Engineer: The target is an HPt domain-containing protein from Planctomycetota, and its site is a mostly helical surface.

Target sequence: MTLAFLTLALGDDEPTGRQRAVTLPSTKTLLFTGNSDKAVADLPNNWLREYAVELIQKVHLQMPELHQALRLGDLPTIAKHAHWIKGSGGTVGLPQLSEIARCCEDAVKEHEPVDVANNIRRIEAYVDCLLEKC

Starting minibinder, 65 residues: SSEEDDRRMQELLERAEAASAAGDEAAFEELREQARELAERTGGTPRMRRLFRKFADVVFEFLAQ

The two are predicted to dock like this:
Amino acid sequence: MTLAFLTLALGDDEPTGRQRAVTLPSTKTLLFTGNSDKAVADLPNNWLREYAVELIQKVHLQMPELHQALRLGDLPTIAKHAHWIKGSGGTVGLPQLSEIARCCEDAVKEHEPVDVANNIRRIEAYVDCLLEKC
Amino acid sequence: SSEEDDRRMQELLERAEAASAAGDEAAFEELREQARELAERTGGTPRMRRLFRKFADVVFEFLAQ
């Protein structure tokens, strides 16, 4: 059991895949297809759309800090970002983003690091999907 | 009417400012939903857009703490 954790921890965050932000289409595809509700994410169809776009841009800019916090095991920082995203999504009409962020925040509270990592990837995939629709 | 909608959004903004001063996050959840629903059913007049911008800024700043 302990050896499996060490192998997983060593293999993920330092070397490659995600550090090449330029080539991440497969990560988005995996996260996107893993949740059927996320596959139909859409921006508001009214004048609030510009505010939703601003929010997803702000969340996109937070992703490097979230990934760094995940690599460092800095759960308080992850919870702070997730809390902000959760509350902000509801304000601009992105309830699905708020739900993913809530799941992330709850995973931190429950000390479930695999779920934390998964929900950070879901936040990123959701935001990247919406940014492509801009 | 557009004037009534603007007055309602102004009221929501004032309540959000009071909730921020009081640190009352639960009040923000209700206010956010009401402000978004109001904005969605109205046209985006210049005054409504300014009021909603201010409202959103209050919420975002509060949550950043």

Analyst: Every structure and binding effect here comes from computation rather than measurement. Each trial is compared with the parent, the best design so far.

Engineer: The first trial pairs binder changes R36M and R49N. In helix 2, R36 hydrogen-bonds to the target's G90 backbone and touches G93. In helix 3, R49 lies against target W47 and makes a backbone hydrogen bond with Y51. Claim: this variant binds better. Agree or disagree?

Analyst: Disagree; it is predicted to bind far worse. It has no reliable pose, so neither change can be singled out.

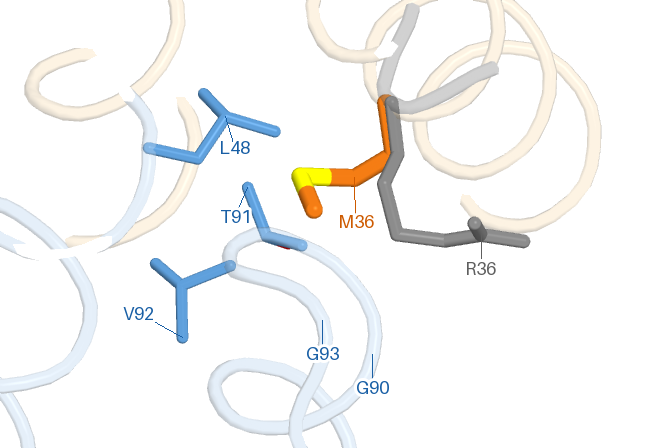
R36M overlaid on the parent's pose, with the old side chain gray, the new one orange, and target residues, including G90 and G93, blue. In every panel, a dashed line is a polar contact in that particular model; a bond that most other predictions lack is treated as absent in the text.

Engineer: Binder M48, in helix 3, rests against target W47. How would you describe the impact of M48S?

Analyst: Negative, the prediction says. Serine only grazes W47, probably because it is too short and polar to cover the indole ring.

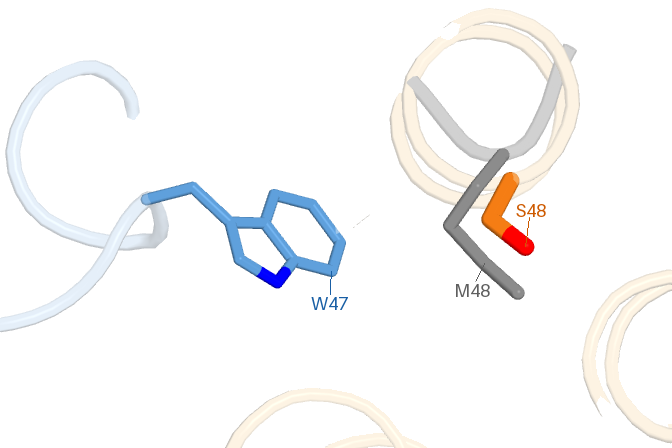
M48S beside target W47.

Engineer: Binder R32, in helix 2, contacts target G87 and hydrogen-bonds to its backbone. True or false: R32F would boost affinity.

Analyst: False; predicted affinity drops sharply. Phenylalanine meets target G90 and T91, while binder R36 gains contact with T91 and binder E40 with target L48. That packing apparently cannot replace the hydrogen bond, which a phenyl ring cannot donate.

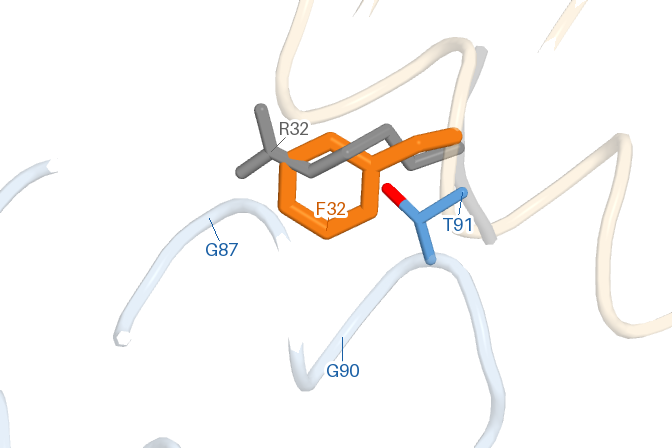
R32F with target G87, G90 and T91.

Engineer: Binder A39, also in helix 2, touches target W47 and L48, with a backbone hydrogen bond to W47. If we combine A39L with R32H at the G87 contact, do we lose affinity?

Analyst: Yes, computed affinity falls steeply. The binder cannot be placed with confidence, so contacts offer no explanation.

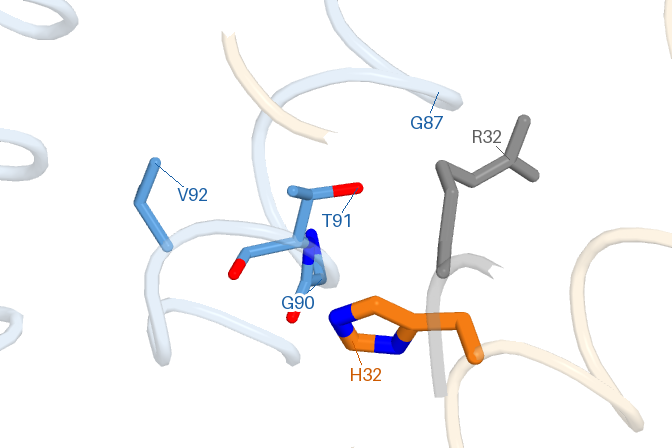
R32H with target G87, G90, T91 and V92.

Engineer: Binder A56, in helix 3, just brushes target T91. Would you agree that A56Y makes a better binder than the parent?

Analyst: No; it is modelled to bind worse. Tyrosine reaches target V92, and binder R36 and E40 pick up target T91 and L48, respectively. The added contacts don't explain the loss, though the ring may be too bulky here.

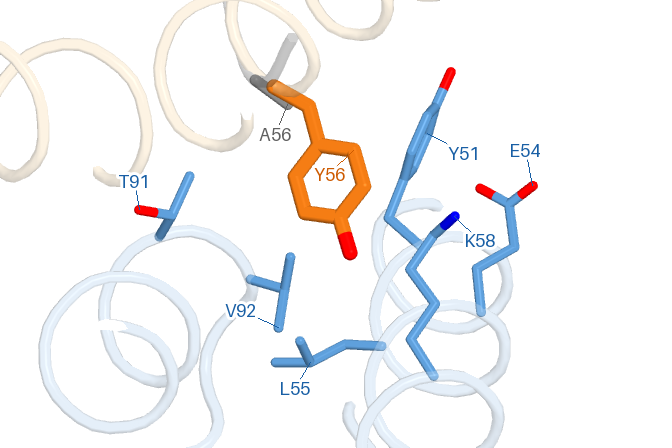
A56Y among target Y51, L55, T91 and V92.

Engineer: Binder R53, in helix 3, leans on target Y51 and forms a salt bridge with E54. What is the impact of R53I?

Analyst: Strongly negative, by prediction. Isoleucine still touches Y51, but the salt bridge goes, as does binder R49's backbone hydrogen bond with Y51. A positive charge opposite E54 seems important.

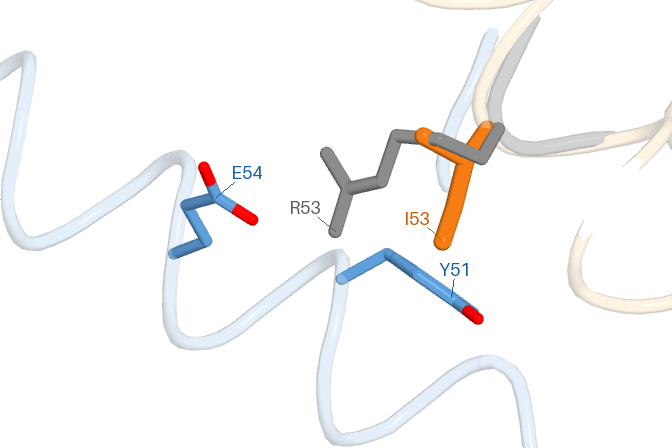
R53I with target Y51 and E54.

Engineer: Binder F52, in helix 3, nestles among target W47, L48, Y51 and T91. True or false: F52V, together with R32S at the G87 contact, would raise affinity.

Analyst: False; expected affinity is much lower. Valine retains only W47 and Y51, and serine loses G87 and scarcely reaches T91. Binder V59 gains target T91, and binder F60 gains target E54 and K58. Either shortened side chain could be responsible.

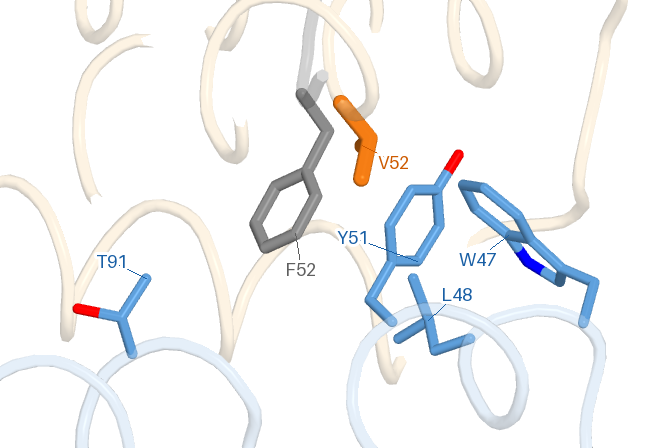
F52V with target W47, L48, Y51 and T91.

Engineer: If those same binder positions take R32G and F52L instead, do we lose affinity?

Analyst: Yes, predicted affinity falls a long way, and no dependable pose emerges. Glycine removes the hydrogen-bonding side chain and may loosen helix 2, but its effect cannot be separated from leucine's.

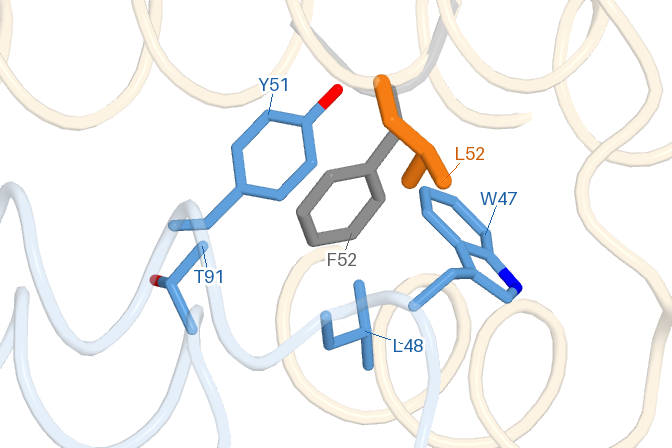
F52L overlaid on the parent's pose, with target W47, L48, Y51 and T91.

Engineer: R49Q alters the binder arginine that meets target W47 and Y51. Claim: it beats the parent. Agree or disagree?

Analyst: Disagree; computed binding is far worse. Glutamine preserves those interactions, and binder R53 even adds a salt bridge to target E50, so the contacts leave this result unexplained.

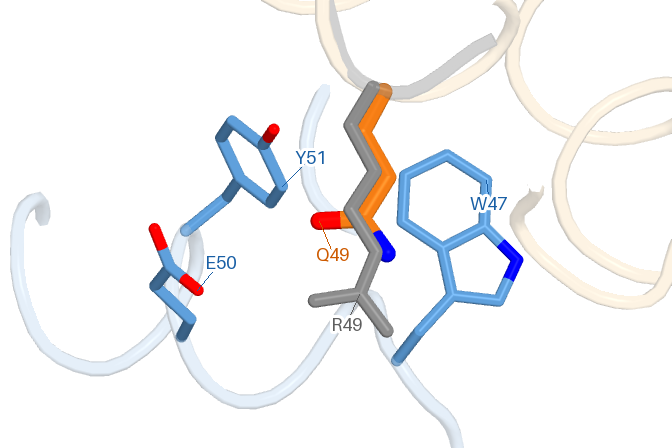
R49Q with target W47, E50 and Y51.

Engineer: Binder F55, in helix 3, sits against target T91. How does F55Q affect binding?

Analyst: Very negatively, in the prediction, and the pose is uncertain. Perhaps polar glutamine cannot supply the ring's hydrophobic packing, against the target or within the binder.

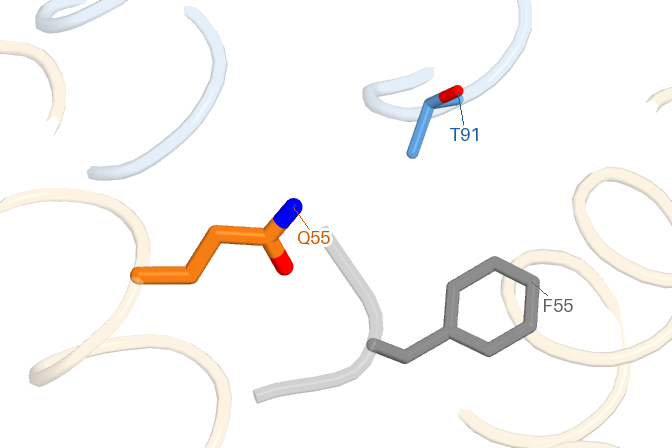
F55Q overlaid on the parent's pose, beside target T91.

Engineer: Back to binder R36, which meets target G90 and G93. True or false: R36H would boost affinity.

Analyst: False; predicted affinity stays about level. Histidine contacts target T91 and hydrogen-bonds to its backbone, plausibly trading one backbone partner for another. The starting design remains the parent.

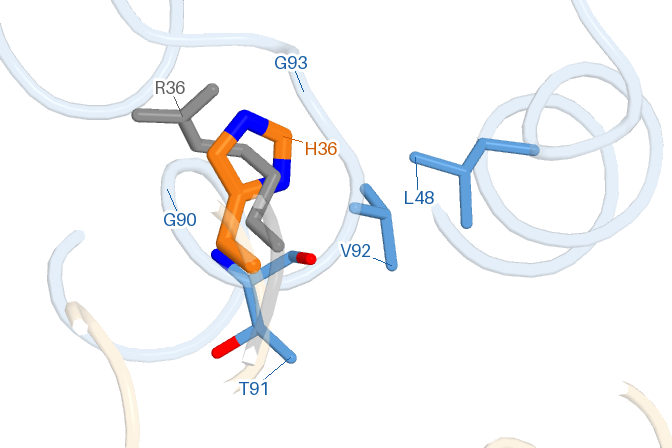
R36H with target G90, T91 and G93.

Engineer: Binder G43, in the loop before helix 3, grazes target W47. Binder F60, within that helix, contacts target W84 and S88, with a backbone hydrogen bond to W84. If we make G43P and F60Y, do we lose affinity?

Analyst: No, we are predicted to gain it, and this variant becomes the parent. Proline still hardly touches W47, while tyrosine keeps the old interactions and adds target K58. Proline may stiffen the loop, and tyrosine's polar tip may suit a neighbouring lysine, but neither change is tested alone.

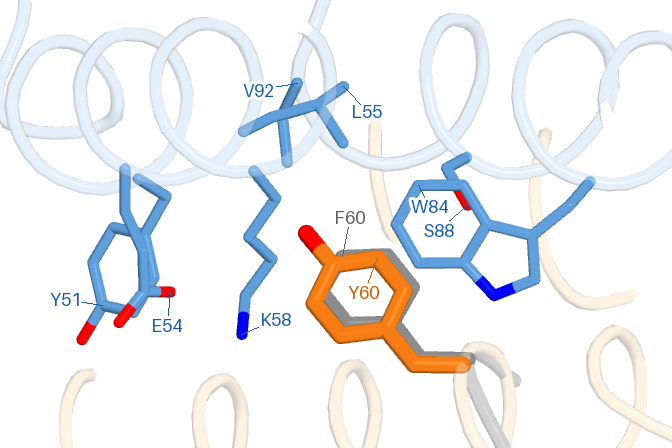
F60Y with target K58, W84 and S88.

Engineer: In helix 3, binder M48 covers target W47, and binder L63 touches target W84 and G87. Claim: M48L with L63T binds better than the new parent. Agree or disagree?

Analyst: Disagree; modelled binding is much weaker. The new leucine holds W47, and threonine meets target H83 and W84 but leaves G87. The binder also loses E25's hydrogen bond to H83, R32's packing against G87, and the parent's salt bridge from R49 to target E50. That suggests a shifted interface, which either change might cause.

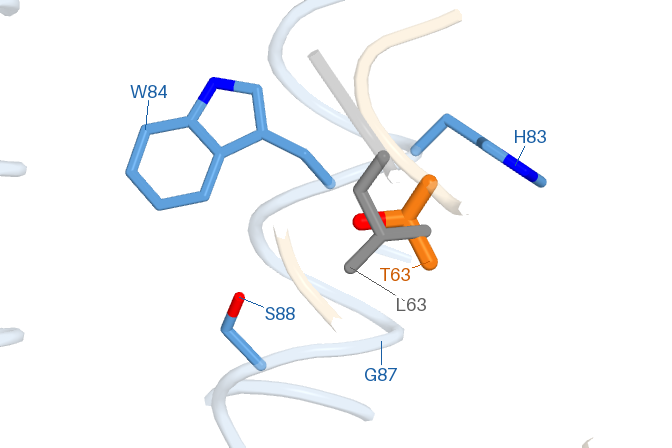
L63T with target H83, W84, G87 and S88.

Engineer: In the parent, R49 engages target W47, E50 and Y51, while Y60 engages target K58, W84 and S88. How would you describe the impact of R49G with Y60W?

Analyst: Heavily negative, as computed. Tryptophan adds target E54 and L55, but glycine keeps only the backbone bond with Y51. Binder A39 and T42 lose their backbone bonds with W47; A39 bonds to target N45 instead, and binder E40 touches target P44. Losing arginine probably contributes, given R49Q, although tryptophan's share is unknown.

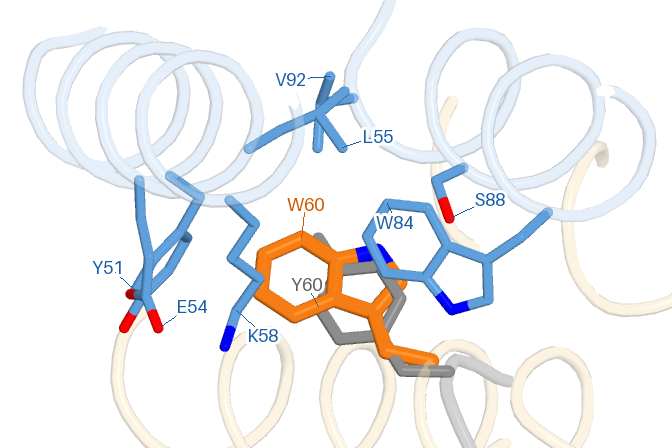
Y60W with target E54, L55, K58, W84 and S88.

Engineer: Binder A56 still only skims target T91. True or false: A56L would boost affinity.

Analyst: True, predicted affinity goes up, and the change is carried forward. Leucine fits against target Y51, T91 and V92. Binder R32 gains a hydrogen bond to T91, though binder F55 loses its contact there and binder E25 its bond to target H83. Leucine likely fills space that alanine leaves empty, without tyrosine's bulk.

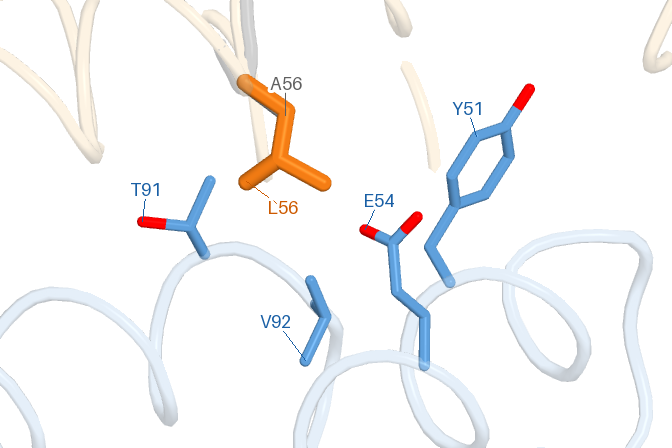
A56L with target Y51, T91 and V92.

Engineer: Binder F52 now touches target W47, L48 and Y51, a helical turn from that leucine. If we make F52Q and L56N, do we lose affinity?

Analyst: Yes, expected affinity falls greatly. Glutamine keeps the same neighbours, but asparagine hardly reaches target Y51, T91 and V92, and binder R32 loses its bond to T91. Polar amides probably suit this hydrophobic patch poorly, though their separate effects are unresolved.

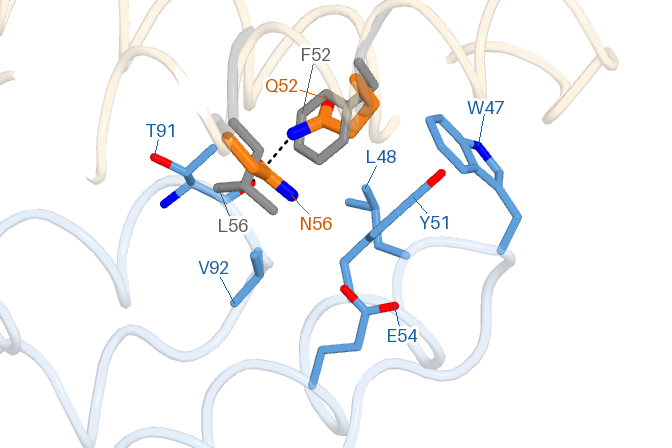
F52Q and L56N with target W47, L48, Y51, T91 and V92.

Engineer: Which design is best overall?

Analyst: The one carrying G43P, A56L and F60Y. It is predicted to bind far better than the start, with a confidently modelled interface.

Final sequence: SSEEDDRRMQELLERAEAASAAGDEAAFEELREQARELAERTPGTPRMRRLFRKFLDVVYEFLAQ

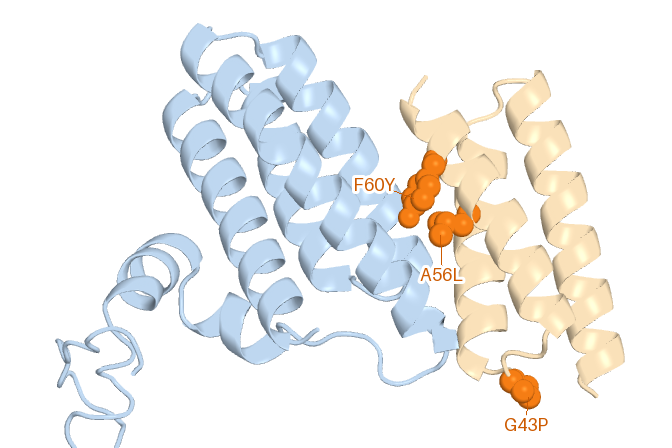
The final complex, with the target pale blue, the binder pale orange, and side chains that differ from the start as orange spheres.

Engineer: What does this target want from a binder?

Analyst: The predictions favor hydrophobic side chains along binder helix 3: M48 on target W47, F52 among target W47, L48 and Y51, and a medium-sized L56 against target Y51, T91 and V92. They also favor keeping binder F55. Binder Y60 and L63 cover target W84, although the evidence for those two, and for binder F52 and P43, comes only from paired changes.

Around that patch, they favor binder arginines: R32 hydrogen-bonding to target G87 and T91, and R49 and R53 pairing with target E50 and E54. Binder position 36 tolerates histidine. They argue against replacing R32, R49 or R53, putting small or polar residues on the hydrophobic face, or placing tyrosine at 56, even when the change brings extra contacts.